The target is the archaeal hydrogenase maturation factor HypA.

Target sequence: MHDAVIAKSILRDLEQYGSIKKAYLEIGELFGIEPDHLLEHLKEVSDIEFDVVQSKSEVICKDCKFKGQANITMRMHDFVLYDCPKCGSSVEVIKGDKIIIVKVEK

Starting nanobody, numbered sequentially along the chain: EVQLVESGGGVVQPGGSLRLSCAASGSIGDLLFMAWYRQAPGKQRELVALITREGETGSADSVKGRFTISRVNAKDTVYLQMNSLRPEDTALYYCYMRGRKGYERPQYWGQGTLVTVSS

Here is the predicted structure of the unmutated complex.
């Protein structure tokens, strides 16, 4: 299951912080994995406590110069498609397409 | 660097058929999905069809029943079979692939291949 691969990758990246009790993760809405699904996989492979929240996107449209939240046009199992809400063109993502380790607590 | 190379575009009469293909020049790794987009002059780029690694497909209503997306398993190659072509299908067709690398999802675009349908 590909969510388990994502969870293991996050745990490998967390090793750089040493021993930790809690990690705060942010999942961009354009990444396409629901926070609850990621949390379940993290719990299966780690005793670390996790706080997982979803964040809004910010995109720039080079065609019409819109800047703001993307328009999500299709939701698949583990990804989404999106465009400019003003003109429908492809957009450049400033934020909201990644999982970010926001902070950790030891 | 990975590049996508499209081929199979050309000039065809209405009612004709074309088969587009797209291959990656290097390894993308694990693929999330592959797709074809198109852009006609003066119009926005639109999704034509997509296919996931698991074989799930989606397509625009305007091409349903006429276009079929397919892939070769274990290769980074995608095809678009276009049948019953119409003048409104005239566009630059772009290949798109979305990779999966841990929790990163890199995007790849081709430069496009031109399809012209004219009587």
């Amino acid at each position: 299951m590909h969510d388990a691969v994502i969870a293991k990758s996050i745990l490998r990246d967390l090793e750089q912080y040493g021993s930790i009790k809690k990690a705060y993760l942010e999942i961009g809405e354009l990444f396409g994995i629901e926070p609850d699904h990621l949390l379940e996989h993290l719990k299966e492979v780690s005793d670390i406590e996790f706080d997982v929240v979803q964040s809004k996107s910010e995109v720039i449209c080079k065609d019409c110069k819109f800047k703001g939240q993307a328009n999500i046009t299709m939701r698949m199992h583990d990804f989404v498609l999106y465009d400019c809400p003003k003109c429908g063109s492809s957009v450049e993502v400033i934020k909201g397409d990644k999982i970010i380790i926001v902070k950790v607590e030891k | 660097e990975v590049q996508l190379v499209e081929s199979g575009g050309g000039v065809v009469q209405p009612g004709g058929s074309l088969r587009l293909s797209c291959a990656a020049s290097g390894s993308i790794g694990d693929l999330l999905f592959m797709a074809w987009y198109r852009q006609a002059p003066g119009k926005q780029r639109e999704l034509v069809a997509l296919i996931t690694r698991e074989g799930e497909t989606g397509s625009a209503d305007s091409v349903k029943g006429r276009f079929t997306i397919s892939r070769v398993n274990a290769k980074d190659t995608v095809y678009l079979q276009m049948n019953s072509l119409r003048p409104e299908d005239t566009a630059l067709y772009y290949c798109y692939m979305r990779g999966r690398k841990g929790y990163e999802r890199p995007q790849y675009w081709g430069q496009g291949t031109l399809v012209t349908v004219s009587s």

All structures here were computed, and every effect on binding was judged by scoring those models rather than by measurement.

The first design changed the nanobody's CDR3 with Arg105Tyr. The arginine had rested against the target's Phe31 and hydrogen-bonded to the backbone of Phe31 and Asp78. Predicted affinity decreased, and the model could not place the nanobody reliably. A rigid aromatic ring may have been a poor fit for the space the flexible arginine had occupied.

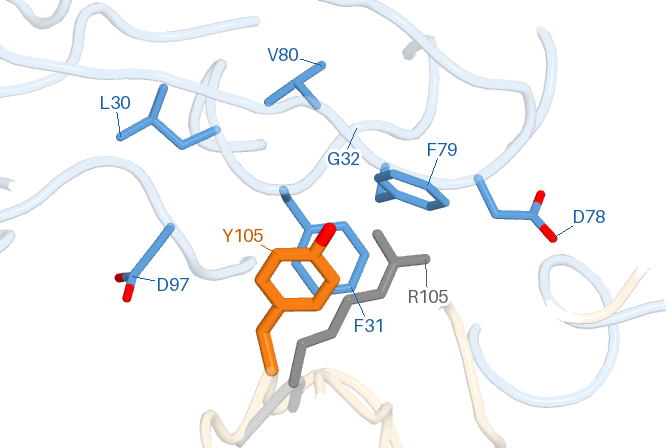
Arg105Tyr near the target's Phe31 and Asp78, with the old side chain in gray, the new one in orange and target residues in blue. Throughout, dashed lines are the polar contacts of just the one model drawn; only those that persist from model to model count as bonds in the text.

Gly102Tyr added a side chain in CDR3 where glycine had only grazed the target's Ile6 and Ser9. The score was essentially unchanged, so the starting sequence remained the current lead. The tyrosine packed against the target's Asp13 and hydrogen-bonded to it. Elsewhere, the binder's Arg98 picked up contacts while Glu56 and Arg105 gave some up, so gains and losses may have cancelled.

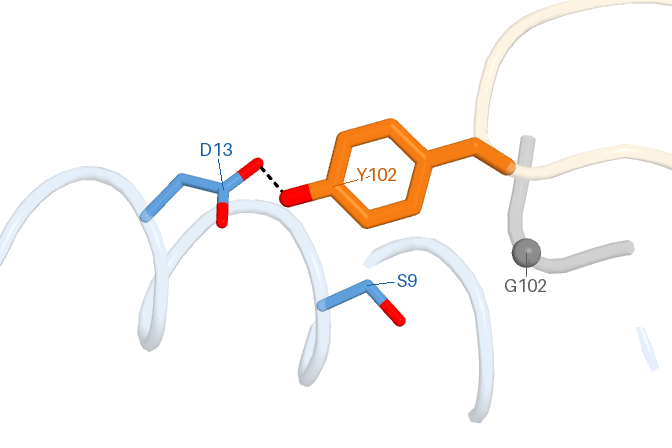
Gly102Tyr beside the target's Ser9 and Asp13.

Next door, Tyr103Ala replaced a CDR3 residue that lay against the target's Ile6, Ser9, Ile10, Asp13, Phe31 and Ile99, with a hydrogen bond to Asp13. This change was predicted to diminish binding, and no dependable pose emerged. Alanine's methyl group was probably too small to cover that largely hydrophobic patch.

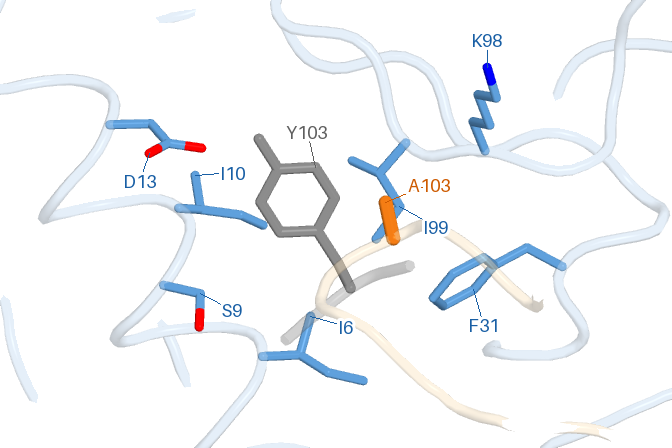
Tyr103Ala, laid onto the earlier design's pose, among the target's Ile6, Ile10, Asp13, Phe31 and Ile99.

Arg105Lys swapped one positive residue for another at the position that touched the target's Phe31 and bonded to the backbone of Phe31 and Asp78. The design was inferior by the score, and its placement was uncertain. Charge alone was evidently not enough, perhaps because lysine's amine cannot reproduce the hydrogen-bonding geometry of arginine's flat guanidinium group.

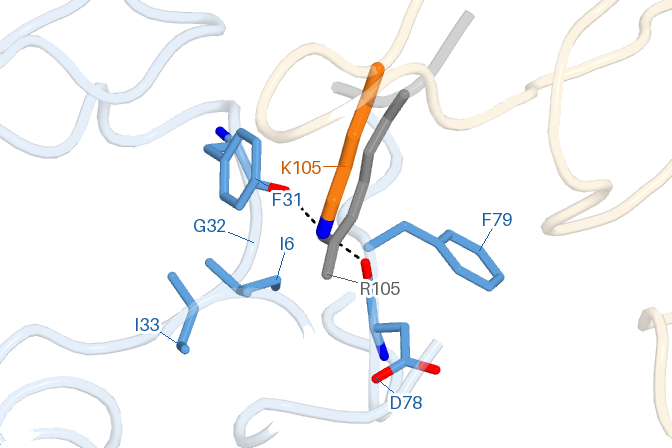
Arg105Lys near the target's Phe31, Gly32 and Asp78.

Tyr103Asn put a small amide in place of the ring that had covered the target's patch around Ile10 and Ile99 and bonded to Asp13. Predicted affinity fell, again without a trustworthy pose. Asparagine can form hydrogen bonds but offers little nonpolar surface. Together with the alanine result, this suggested that the site needed hydrophobic bulk.

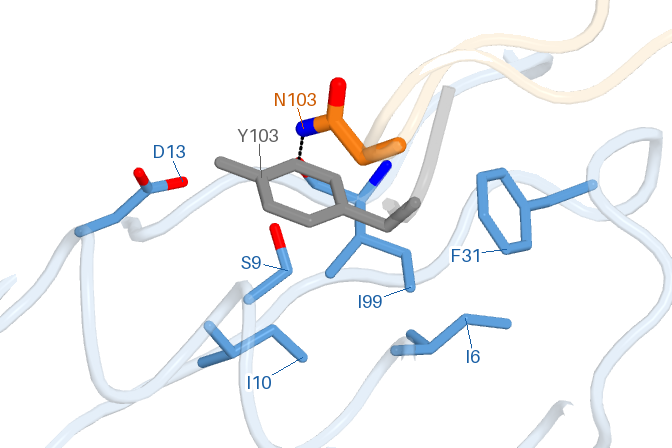
Tyr103Asn among the target's Ile6, Ser9, Ile10, Asp13, Phe31 and Ile99.

Arg105Leu placed a branched hydrocarbon where the arginine had packed on the target's Phe31 and made its backbone hydrogen bonds. It was predicted to boost binding and became the current lead. Leucine lost those bonds but still packed on Phe31. Elsewhere, the binder's Asp30 gained a hydrogen bond to the target's His2, and Arg98 gained one to the backbone of Val80. There were costs too: the binder's Arg100 lost its salt bridge with the target's Asp78, and Glu54 came close to that same negative residue. A compact nonpolar side chain may have suited Phe31 better than tyrosine, lysine or arginine, though the wider rearrangement could also have contributed.

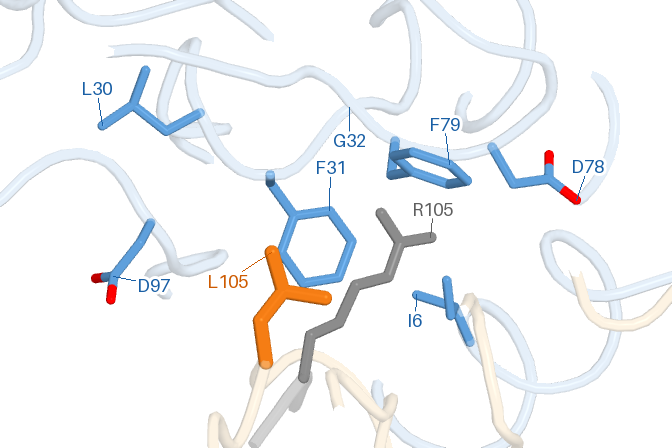
Arg105Leu near the target's Leu30, Phe31 and Asp78.

With Leu105 in place, Glu104Gly removed a CDR3 side chain that had only brushed the target's Phe31. Predicted affinity held about steady, and the change was not kept. Glycine made similarly faint contact, while the binder's Tyr103 gained a hydrogen bond to the backbone of the target's Ser9. The glutamate seemed to contribute little.

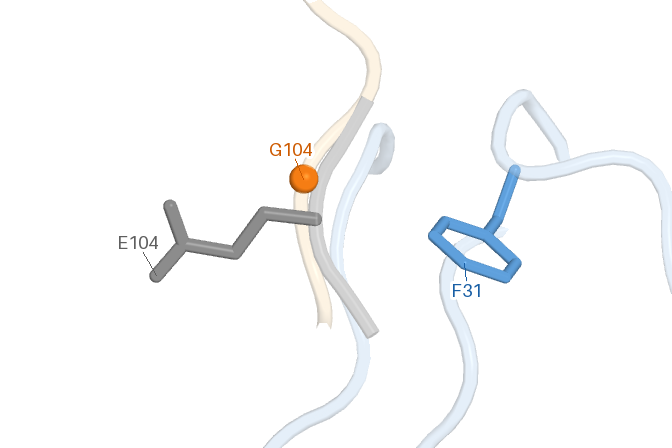
Glu104Gly beside the target's Phe31.

In CDR1, Asp30Ile replaced the residue that leaned on the target's His2 and hydrogen-bonded to it. By the score, the result was inferior to the current lead. Isoleucine made no lasting contact with the target, and the binder's Arg98 lost its bond to the Val80 backbone. A hydrocarbon side chain cannot accept a hydrogen bond from histidine, which probably accounted for part of the loss.

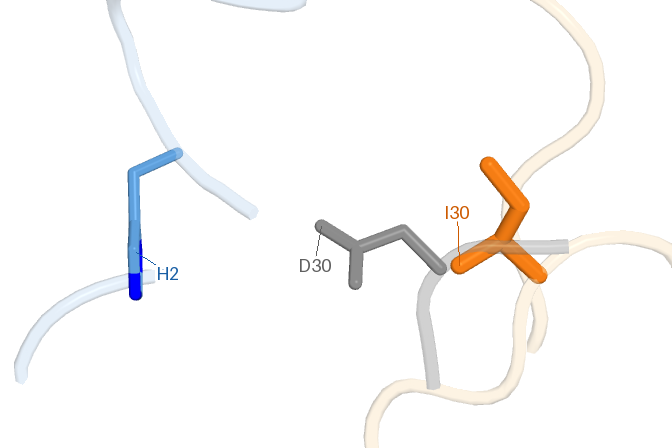
Asp30Ile beside the target's His2.

Arg53Tyr changed a CDR2 residue that also packed against the target's His2. Predicted affinity went down. The tyrosine did not stay in contact with the target, and the bond between the binder's Asp30 and His2 disappeared as well. Arginine's long, flexible chain may have reached the histidine in a way the stiffer ring could not.

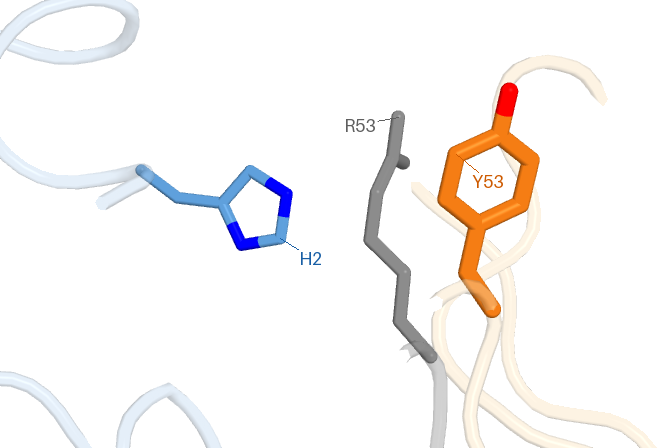
Arg53Tyr beside the target's His2.

Leu50Ser, also in CDR2, put a small polar residue where leucine had made only glancing contact with the target's Leu81. The change was predicted to weaken binding. Serine had no consistent contact, and the surrounding interface shifted: the binder's Tyr96 now met Leu81, while Thr52 came away from the target's Phe79. Despite its light touch, the leucine may have helped shape the surface facing those hydrophobic residues.

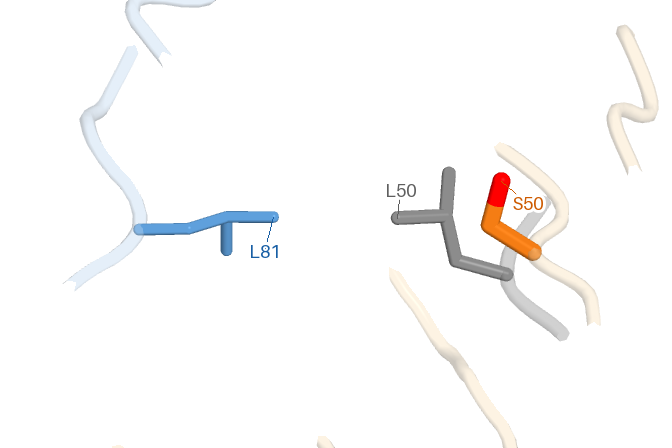
Leu50Ser beside the target's Leu81.

Leu32Tyr introduced an aromatic ring at a CDR1 position that had sat against the target's Phe79. Predicted affinity dropped sharply, and the model found no convincing arrangement for the complex. With no reliable contacts to inspect, the cause remained uncertain, but the larger ring and its hydroxyl may have crowded a spot that leucine fitted well.

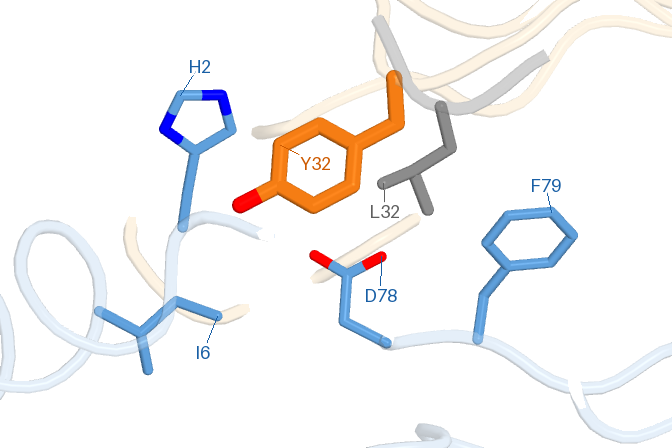
Leu32Tyr near the target's His2, Ile6, Asp78 and Phe79.

Asp30Lys reversed the charge of the CDR1 residue that touched and hydrogen-bonded to the target's His2. This design was far inferior by the score and could not be positioned with confidence. Like isoleucine, lysine lacks aspartate's acceptor oxygens. Its positive charge may have been an added burden near the histidine and the binder's own Arg53.

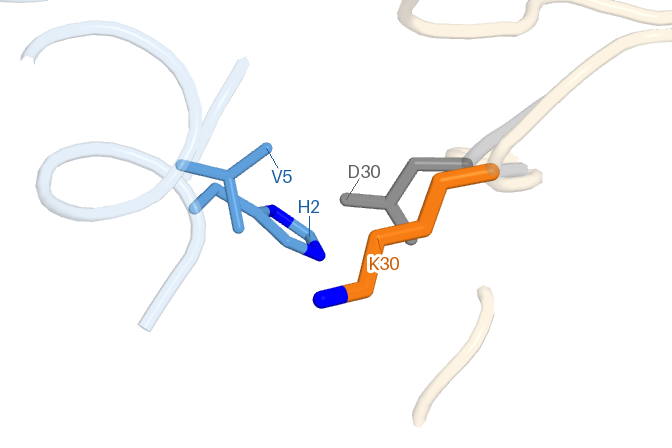
Asp30Lys, laid onto the earlier design's pose, near the target's His2 and Val5.

Phe33Asp exchanged a CDR1 ring, which had packed against the target's Phe79 and Leu81, for a short acidic side chain. It was predicted to diminish binding greatly, and no credible pose was found. The likely explanation was twofold: hydrophobic packing was removed, and a charge that prefers water was set against a nonpolar surface.

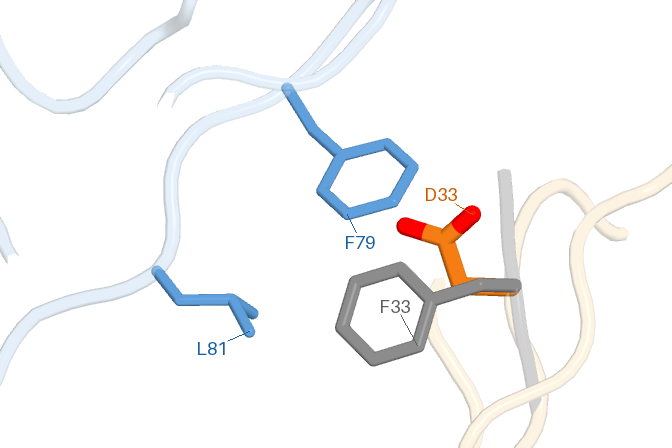
Phe33Asp, laid onto the earlier design's pose, facing the target's Phe79 and Leu81.

Asp30Leu put a nonpolar residue of similar shape in place of the aspartate bonded to the target's His2. Predicted affinity declined. Leucine only skimmed the histidine, and, as with isoleucine, the binder's Arg98 lost its bond to the Val80 backbone and Arg100 came off the target's Phe31. All three replacements pointed to aspartate's polar contact helping to hold the wider interface in position.

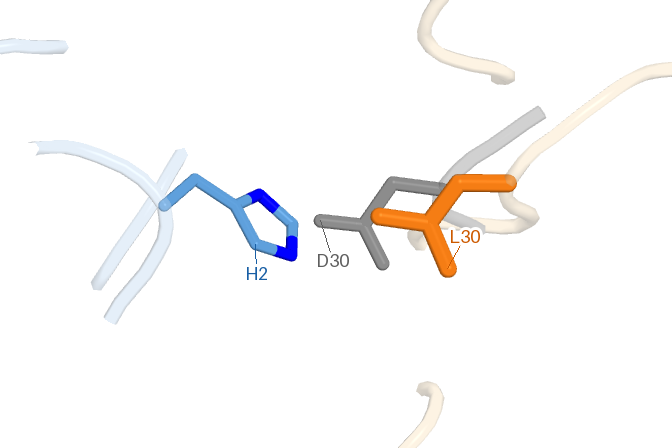
Asp30Leu beside the target's His2.

Gly102Arg added a long, positive side chain where the CDR3 glycine had lightly touched the target's Ile6, Ser9 and Phe31. Predicted affinity increased greatly, making this the current lead. The arginine formed a salt bridge with the target's Asp13, and the neighboring Tyr103 gained hydrogen bonds to the backbone of Ser9 and Ile10. Tyrosine at position 102 had also reached Asp13 without a predicted benefit, which suggested that the complementary charge mattered, although that design had still carried Arg105.

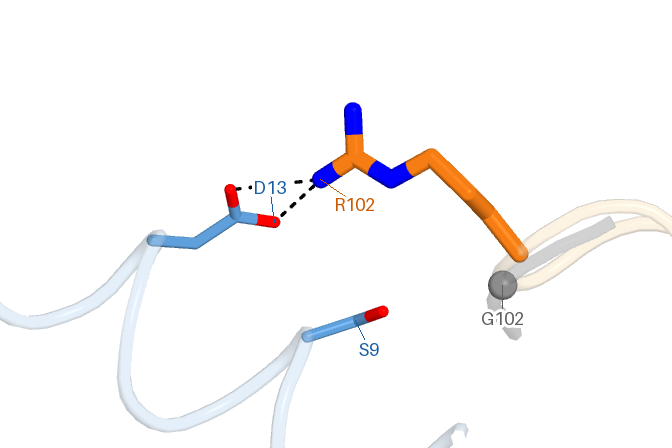
Gly102Arg beside the target's Ser9 and Asp13.

On this new background, Tyr103Leu replaced the ring that packed on the target's Ser9, Ile10, Asp13 and Ile99. The tyrosine had also hydrogen-bonded to Asp13 and to the backbone of Ser9, Ile10 and Ile99. The score barely moved, and Tyr103 was retained. Leucine still packed on Ser9, Ile10 and Ile99 and kept the backbone-to-backbone bond with Ile99, but lost the other hydrogen bonds. Set beside the earlier alanine and asparagine designs, this implied that hydrophobic bulk mattered more than the hydroxyl, at least with Arg102 engaging Asp13.

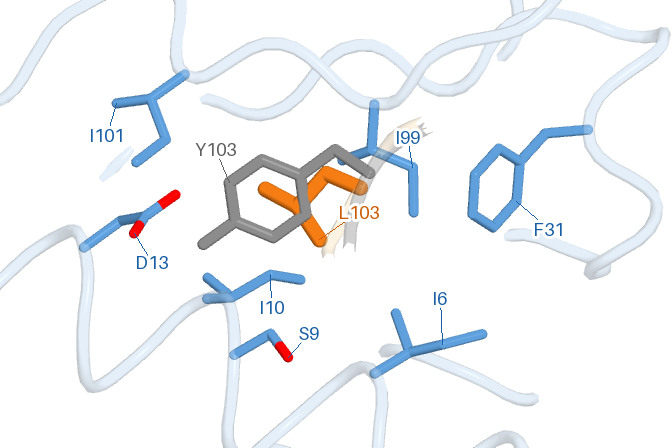
Tyr103Leu among the target's Ser9, Ile10, Asp13, Ile99 and Ile101.

The best design overall carried Gly102Arg/Arg105Leu. It was far superior to the starting nanobody by the score, and its interface was predicted with moderate confidence.

Final sequence: EVQLVESGGGVVQPGGSLRLSCAASGSIGDLLFMAWYRQAPGKQRELVALITREGETGSADSVKGRFTISRVNAKDTVYLQMNSLRPEDTALYYCYMRGRKRYELPQYWGQGTLVTVSS

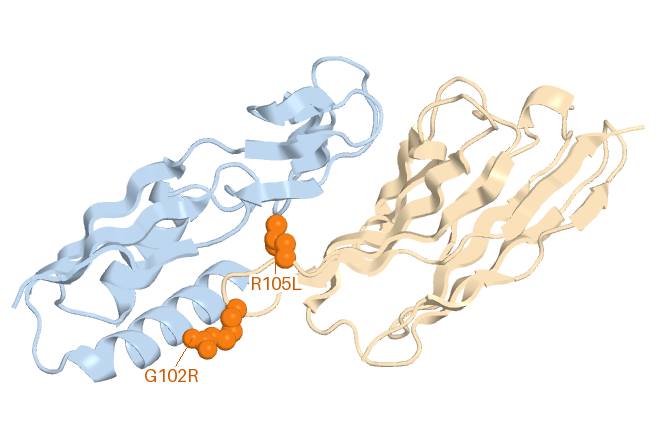
The final complex, with HypA in pale blue, the nanobody in pale orange and the side chains that differ from the start as orange spheres.

For this face of HypA, the predictions favored well-fitted hydrophobic side chains supported by specific polar contacts. In CDR3, that meant a sizable tyrosine or leucine at 103 against the target's Ile10 and Ile99, leucine at 105 against Phe31, and arginine at 102 to pair with Asp13. The target's Phe79 and Leu81 were best served by the binder's Leu32, Phe33 and Leu50, and its His2 by Asp30 and Arg53. In the final model, the binder's Arg98 also bonded to the Val80 backbone, and Arg100 made the backbone bonds to Phe31 and Asp78 that Arg105 had once supplied, though neither position was varied.

The predictions argued against small side chains at 103 or 50, a negative charge at 33, tyrosine at 32 or 53, tyrosine or lysine at 105, and nonpolar or positive replacements for Asp30. An extra hydrogen bond did not by itself raise predicted affinity. The favored changes were those that matched the target's local chemistry, with a compact hydrocarbon beside its phenylalanine and a positive charge beside its aspartate.